Interviewer: The surface this nanobody covers, on a DUF2141 domain-containing protein from Flavobacteriales, is mostly strands, with neighboring loops and a bit of helix. Here are the sequences, each numbered sequentially rather than by an antibody scheme.

Target: MKFLILFLASIFSFSQSHKLEIEIPNVDEEGIIYIAIYDNAKDFDSGNNSPEIMALNIIEPIKVGLYNKTVDLKKGTYGVKVLIDTNGNADIDLNFFGLPKEQFGFSNNVLGLFGAPKFIKASFELNMDKKIIINLR

Starting binder: QVQLQESGGGLVQAGGSLRLSCAASGIILSLNLMAWYRQTPGKQRERIAIISEDDTTVYVDSVKGRFTISRDDAKNTMYLQMNSLIPEDTAVYYCNLIRNNGRKVRFFWGRGTQVTVSS

Predicted structure:
């Protein structure tokens, strides 16, 4: 019995995922945080922020100040978009345009000239546990 | 089939109170992000209150201190206690639930309940 339990625990402890910690140090107002994690350039660059094309999405209430979130993701290349919606005028489509008072940010703290950056600029490799810091604008 | 049904709306004088209910079937409310929205004719829906599974609540400024969102897990029901009502609170109020397992997101809406605040 003890020997079988140890064997099963060893099998189930094998994991190919890594932890990604996302720190957002500068939330200025309460609301809902939307975090969209993409695993490819096509979807990130598409301007389509529907959840079904994201590798992972996080939607939760947020308070002023420091925010931290840790998720498990497979090894890969990722880009992250963040939006704080304080007025309820954003929805799950993550409409970043026309929301000039809402805080937003992207992985690698990059910005596009007239909108979201390209994935090639915002992306990072996840091949071990990693922490990223996203400063909202 | 997931269903959300609002109740408790009606006509009330300014300064009065109402308690809205959102009863759910086919889904467990307390495992999801839940919200109240309201809509006046010709305007977009406005999210006014949020409650998460860990009981974190957020309100828009216009209702802070007057409205309280809560839930009763045993009844699978969310509530909005609305106090100190003013005519500007007149709207259709909607229950909303977002089920998010990280990879798929589903949105559920109730049919709405009318609240009318007379001056």
């Amino acid at each position: 019995m003890k020997f079988l339990i140890l064997f099963l625990a060893s099998i189930f402890s094998f994991s190919q995922s890594h932890k990604l910690e996302i720190e957002i140090p500068n939330v200025d107002e309460e609301g809902i945080i939307y975090i969209a994690i993409y695993d490819n350039a096509k979807d990130f660059d598409s301007g389509n922020n529907s959840p079904e094309i994201m590798a992972l999405n996080i939607i939760e209430p947020i308070k002023v100040g420091l925010y931290n979130k840790t998720v498990d993701l497979k090894k890969g290349t990722y880009g992250v978009k963040v939006l704080i919606d304080t007025n309820g005028n954003a929805d799950i489509d993550l409409n970043f345009f026309g929301l000039p008072k809402e805080q937003f940010g992207f992985s690698n703290n990059v910005l596009g000239l007239f909108g979201a950056p390209k994935f090639i600029k915002a992306s990072f490799e996840l091949n071990m546990d990693k922490k990223i810091i996203i400063n909202l604008r | 089939q997931v269903q959300l049904q609002e109740s408790g709306g009606g006509l009330v004088q300014a300064g009065g109170s109402l308690r809205l209910s959102c009863a759910a079937s086919g889904i467990i409310l307390s495992l999801n992000l839940m919200a109240w929205y309201r809509q006046t004719p010709g305007k977009q829906r406005e999210r006014i209150a949020i409650i998460s599974e860990d009981d974190t609540t957020v309100y828009v400024d216009s209702v802070k201190g007057r409205f309280t969102i809560s839930r009763d897990d045993a009844k699978n029901t969310m509530y909005l206690q609305m106090n100190s009502l003013i005519p500007e609170d007149t709207a259709v109020y909607y229950c909303n639930l977002i089920r998010n397992n990280g990879r798929k997101v589903r949105f559920f809406w109730g049919r709405g309940t009318q609240v009318t605040v007379s001056s």

How does the binder sit?

Designer: Its CDR2 lies over target E30, G31, I32 and P61, and its CDR3 meets P51 and N57. Binder L33 touches I59 and P61, while framework R47 and K64 form salt bridges with target D85 and E30. All structures and outcomes here are computed, with no binder made or tested.

Interviewer: We begin in CDR2 with D55L+T56V. Binder D55 has no stable contact, and T56 rests on target P61. What happens?

Designer: The pair is predicted to improve binding and becomes the working design. L55 makes no lasting contact, and V56 stays on P61. Replacing a hydroxyl with a methyl may suit proline's nonpolar ring, but either substitution could be responsible.

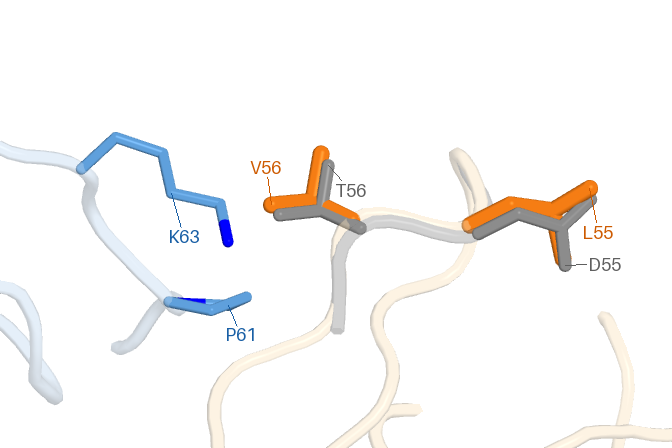
D55L+T56V near target P61 and K63, with old side chains gray, new ones orange and target residues blue. Here and below, any dashes link polar atoms that lie close in one sampled model; only those that persist from model to model count as bonds in the text.

Interviewer: In CDR3, binder N100 hydrogen-bonds to target N57, and V105 lies against P51, I59 and I92. What about N100H+V105I?

Designer: That is predicted to impair binding severely, leaving no reliable pose. Histidine may not reproduce asparagine's bonding, or isoleucine may crowd its neighbors. We keep the working design.

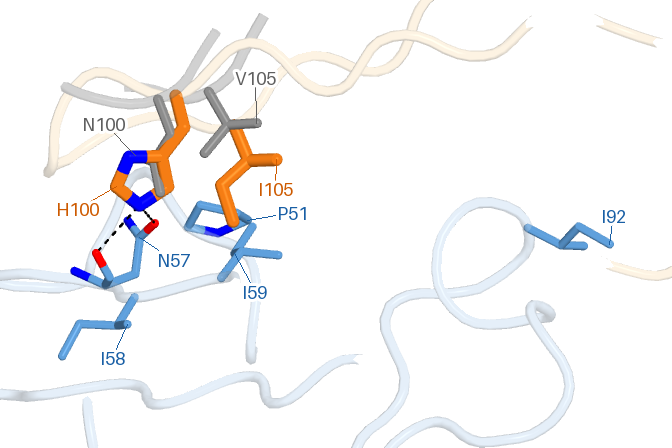
N100H+V105I with target P51, N57, I58, I59 and I92.

Interviewer: And V105I alone, at that same nonpolar patch?

Designer: Predicted binding is about unchanged, so valine stays. I105 keeps P51 and touches N57 in place of I59 and I92. An extra carbon seems tolerable, which points to N100H as the trouble in the previous pair.

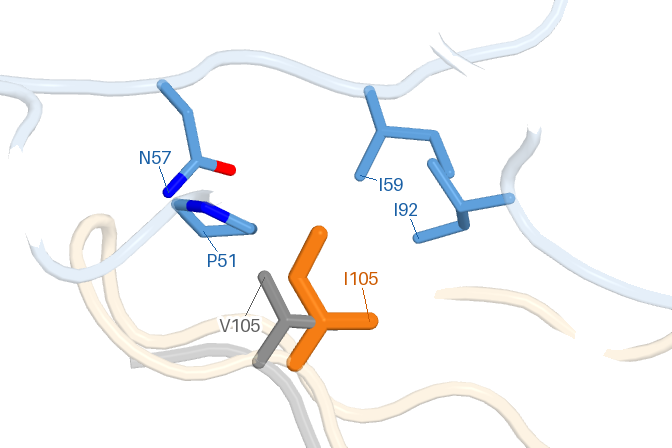
V105I with target P51, N57, I59 and I92.

Interviewer: Binder S52 and V56 both lean on target P61. How does S52F+V56E fare?

Designer: It is predicted to impair binding sharply and is dropped. No dependable pose emerges. A bulky ring may not fit beside the proline, and a carboxylate could be costly to shield from water there, but the effects can't be separated.

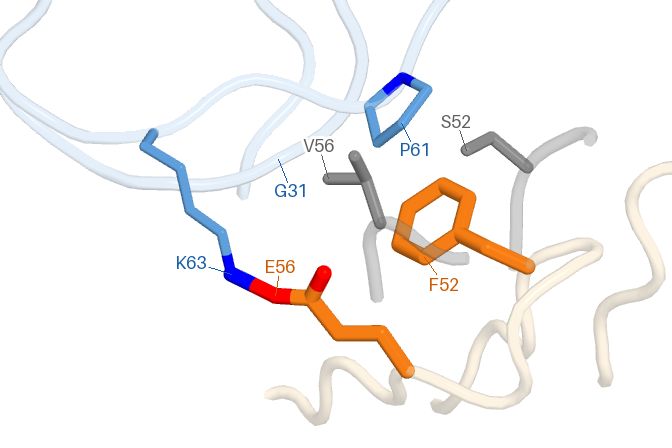
S52F+V56E with target G31, P61 and K63.

Interviewer: Binder T57, in CDR2, hydrogen-bonds to target K63 through its backbone. What does T57A do?

Designer: It is predicted to improve binding and joins the working design. A57 keeps that bond, which needs no particular side chain. Binder V58 now touches K63, and the backbone of Y59 bonds to E30. Binder R47 trades a backbone bond with G88 for a bond to the backbone of D85. Perhaps the smaller residue lets CDR2 settle more comfortably.

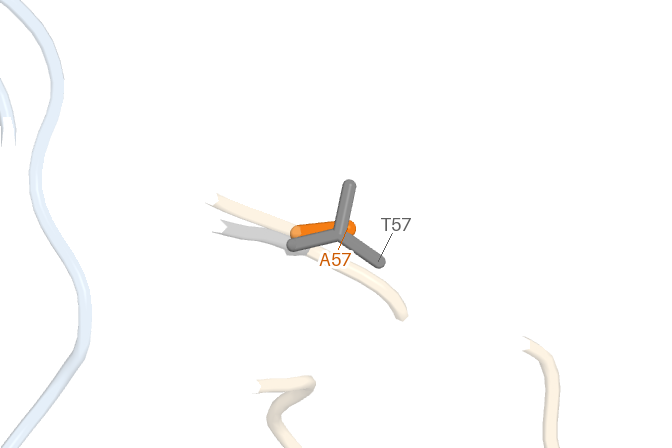
T57A, with no target residue close enough to be drawn.

Interviewer: Take G102D+F107L, in CDR3. The backbone of binder G102 bonds to target N57, and F107 rests on I92.

Designer: The pair is predicted to impair binding greatly, and we leave it behind. The binder has no convincing placement. Glycine allows close approaches and backbone angles that other residues disfavor, so its loss is a plausible cause, though F107L may contribute.

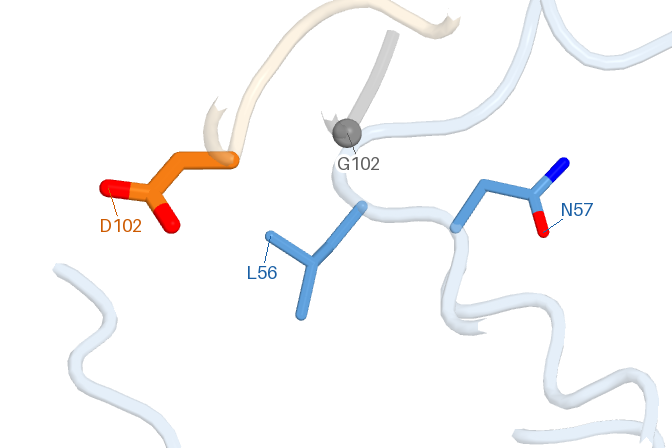
G102D with target L56 and N57.

Interviewer: What about Y59N+R103I? Binder Y59 has its backbone bond to target E30, while R103 in CDR3 only grazes P51, E52, M54, A55 and N57.

Designer: This design is predicted to impair binding heavily and is discarded. Its pose is uncertain, and the old contacts explain little, since one uses backbone and the others are faint. Either side chain might support its loop's shape.

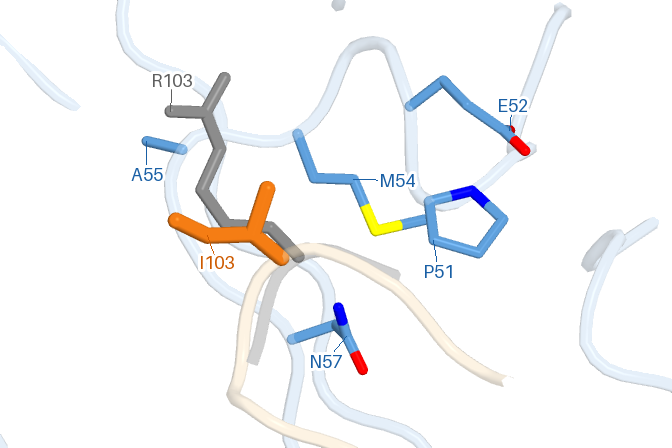
R103I with target P51, E52, M54, A55 and N57.

Interviewer: Binder V56 touches target P61, and V58 sits against E30, G31, P61 and K63. What comes of V56Q+V58N?

Designer: They are predicted to impair binding by a wide margin, so both valines remain. No trustworthy pose is found. Amides need hydrogen-bond partners when shielded from water, and the surface around G31 and P61 probably offers too few.

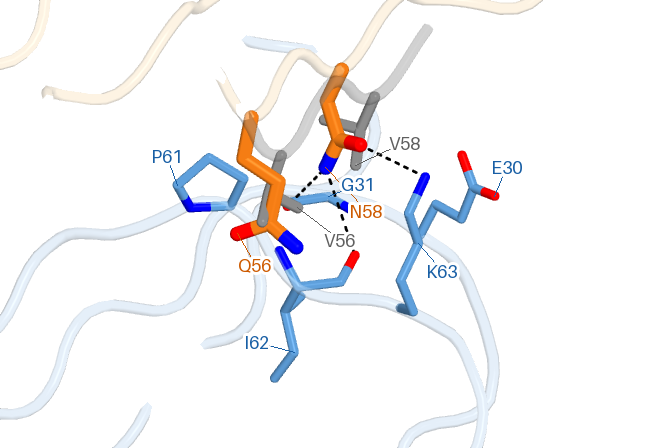
V56Q+V58N with target E30, G31, P61, I62 and K63.

Interviewer: Consider G102H+V105T. Binder G102 has its backbone bonds to target N57, and V105 contacts P51 and I59.

Designer: This is predicted to impair binding strongly and is not kept. Yet H102 retains those bonds and touches L56, while T105 keeps P51 and bonds to N57, losing I59. Binder R47 regains its G88 bond, and Y59 loses its E30 bond. Backbone strain at 102 or a polar group at 105 could outweigh the added contacts.

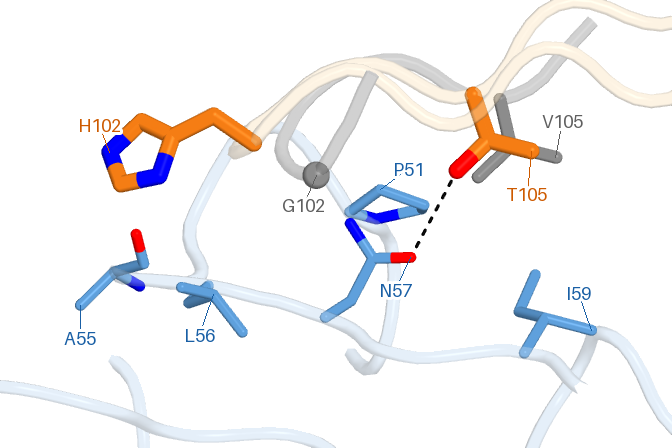
G102H+V105T with target P51, A55, L56, N57 and I59.

Interviewer: Binder L29, in CDR1, has no consistent contact, and N100 bonds to target N57. How about L29I+N100D?

Designer: The combination is predicted to impair binding drastically, with no credible pose, and is set aside. I suspect N100D. Aspartate has nearly asparagine's shape, but adds a charge and cannot donate a side-chain hydrogen bond. L29I isn't ruled out, though.

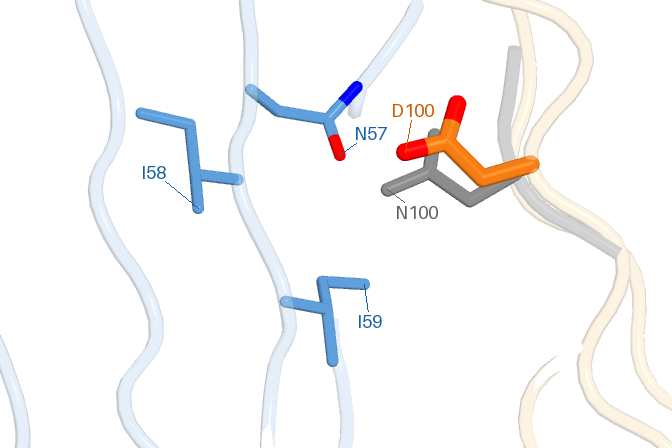
N100D laid onto the earlier design's pose, with target N57, I58 and I59.

Interviewer: What if N100Q alone replaces that partner of target N57?

Designer: It too is predicted to impair binding severely, and the pose becomes unreliable. Glutamine keeps the amide but holds it one carbon farther out, so the site appears to need the right reach as well as the right chemistry. Asparagine stays.

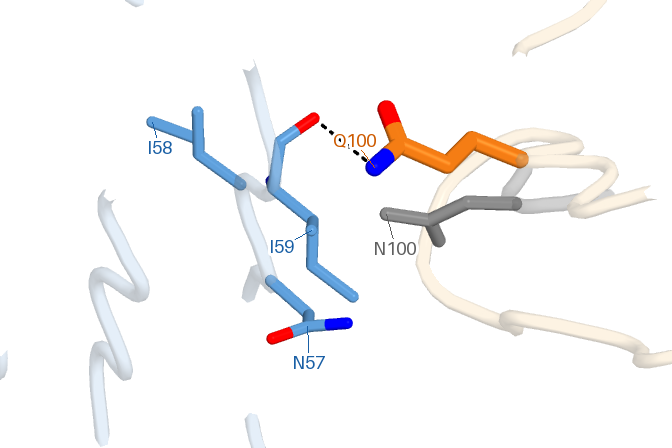
N100Q with target N57, I58 and I59.

Interviewer: In CDR1, neither binder L31 nor M34 makes steady contact with the target. What does L31N+M34L give?

Designer: It is predicted to improve binding, and both substitutions enter the working design. Neither new residue has a stable contact. Binder V56 gains K63, while R47 loses its bond to the backbone of D85. That doesn't clearly explain the gain, which may come indirectly through the shape of CDR1.

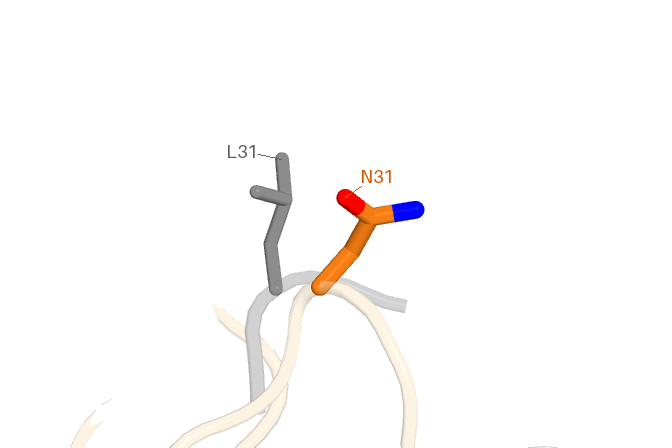
L31N, with no target residue close enough to be drawn.

Interviewer: Binder V105 still sits on target P51 and I59. What is the result of V105W?

Designer: Tryptophan is predicted to impair binding greatly, so it is not adopted. W105 touches P51 and N57 but loses I59, which binder N100 now contacts. Isoleucine also loses I59 without a clear penalty, so the likelier problem is the ring's bulk crowding the loop.

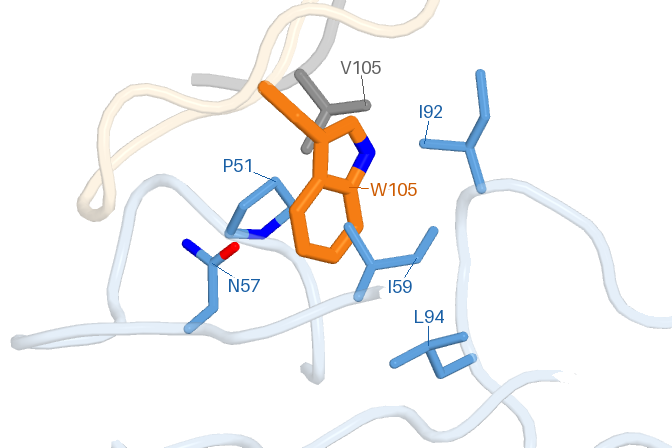
V105W with target P51, N57, I59, I92 and L94.

Interviewer: How about L29I+F107K, where binder L29 has no regular partner and F107 lies on target I92?

Designer: Predicted binding stays about level, and the working design stands. I29 has no steady contact either, and K107 forms a salt bridge with target D91, perhaps offsetting the lost packing. Seeing L29I tolerated here strengthens the earlier suspicion of N100D.

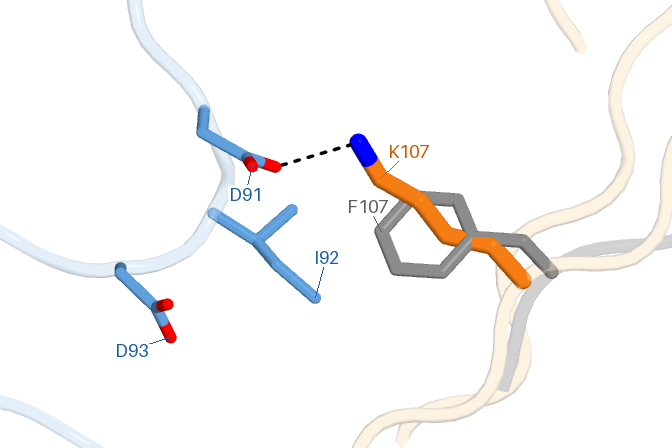
F107K with target D91, I92 and D93.

Interviewer: And F107K by itself, replacing the ring on target I92?

Designer: Again binding is predicted to be about the same, and phenylalanine remains. K107 only brushes I92, and the salt bridge doesn't appear. Neither the ring's packing nor that charge pair seems to count for much.

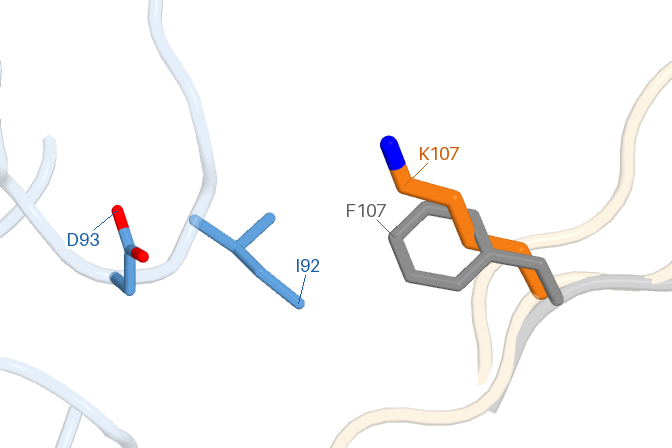
F107K with target I92 and D93.

Interviewer: In the working design, binder R103 bonds backbone to backbone with target E52 and also bonds to the backbone of M54. What does R103N do?

Designer: It is predicted to impair binding sharply, so arginine stays. N103 keeps the E52 bond but loses M54, while binder N100 gains a bond to the backbone of N57. Arginine's long, charged side chain probably reaches where asparagine cannot. That could also apply to isoleucine in the earlier pair.

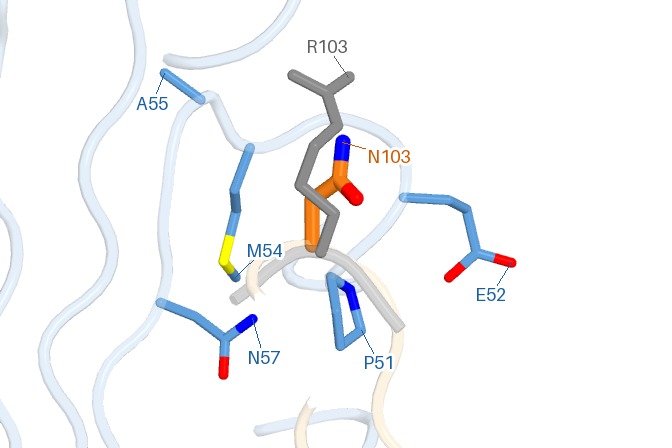
R103N with target P51, E52, M54, A55 and N57.

Interviewer: Binder S52 touches target P61, and F107 touches I92. What about S52D+F107T?

Designer: The pair is predicted to impair binding and isn't carried forward. D52 still meets P61, while T107 hardly reaches I92. Since lysine gives up that packing at little cost, a charge against the proline is the likelier cause, though threonine isn't tested alone.

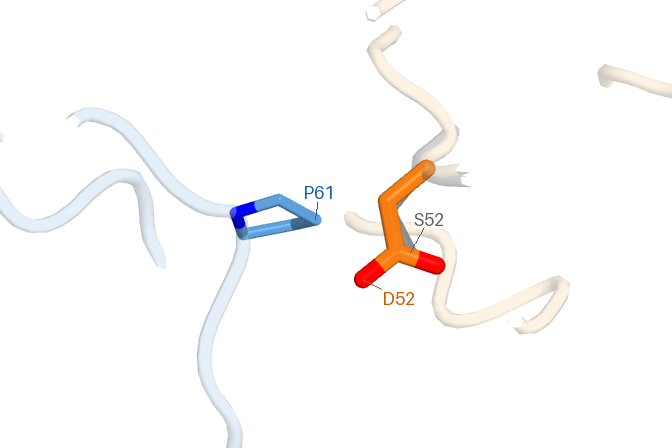
S52D with target P61.

Interviewer: Binder I50, in CDR2, lies against target I32, and N100 bonds to N57. How does I50K+N100I turn out?

Designer: It is predicted to impair binding heavily and is dropped, with no reliable pose. Lysine brings a charge to a nonpolar contact, and isoleucine's side chain cannot hydrogen-bond to N57. Either might be enough.

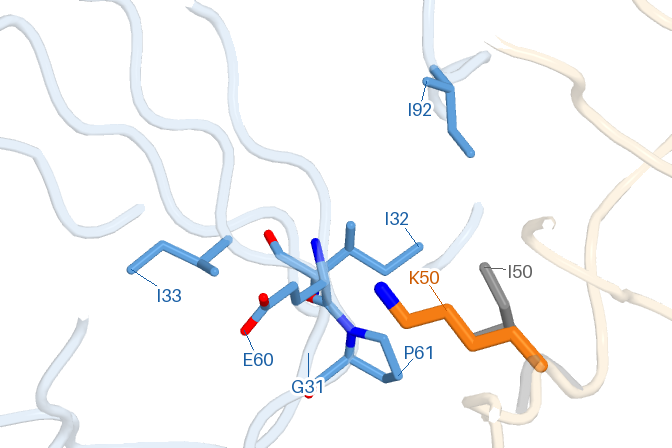
I50K laid onto the earlier design's pose, with target G31, I32, I33, E60, P61 and I92.

Interviewer: Which design comes out best overall?

Designer: The one carrying L31N+M34L+D55L+T56V+T57A. It is predicted to improve binding greatly over the start, with moderate confidence in the modelled interface.

Final binder: QVQLQESGGGLVQAGGSLRLSCAASGIILSNNLLAWYRQTPGKQRERIAIISEDLVAVYVDSVKGRFTISRDDAKNTMYLQMNSLIPEDTAVYYCNLIRNNGRKVRFFWGRGTQVTVSS

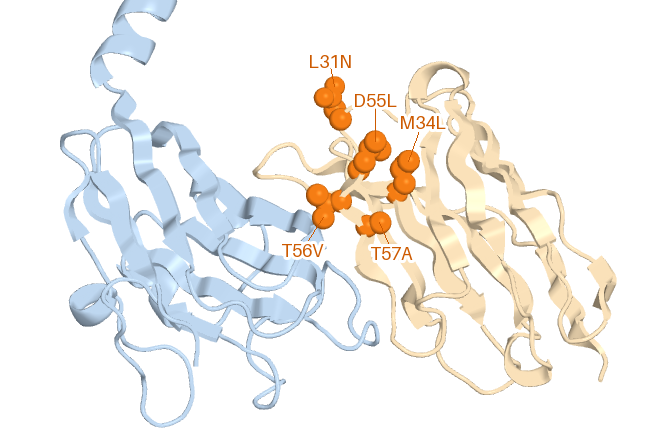
The final complex, with the target pale blue, the binder pale orange and side chains that differ from the start as orange spheres.

Interviewer: So what does this target want from a binder?

Designer: In CDR3, the predictions favor asparagine at binder 100 to bond with target N57, and arginine at 103 beside E52 and M54. At 105 they favor a modest aliphatic residue, valine or isoleucine, against P51. Glycine looks safest at 102, though its replacements appear only in pairs. Position 107 accepts phenylalanine or lysine.

In CDR2, they favor compact, uncharged residues around target P61, namely S52, V56 and V58, with alanine at 57 and I50 against target I32. Those preferences rest on paired substitutions, except for alanine. The best design also carries N31, L34 and L55, whose individual contributions are unknown. Binder L33 on I59 and the salt bridges from R47 to D85 and K64 to E30 persist, but are never varied.

The predictions argue against replacing N100 even with a close relative, shortening R103 or putting tryptophan at 105. More tentatively, they disfavor bulk, charge or amides against target P61, and a charge against I32.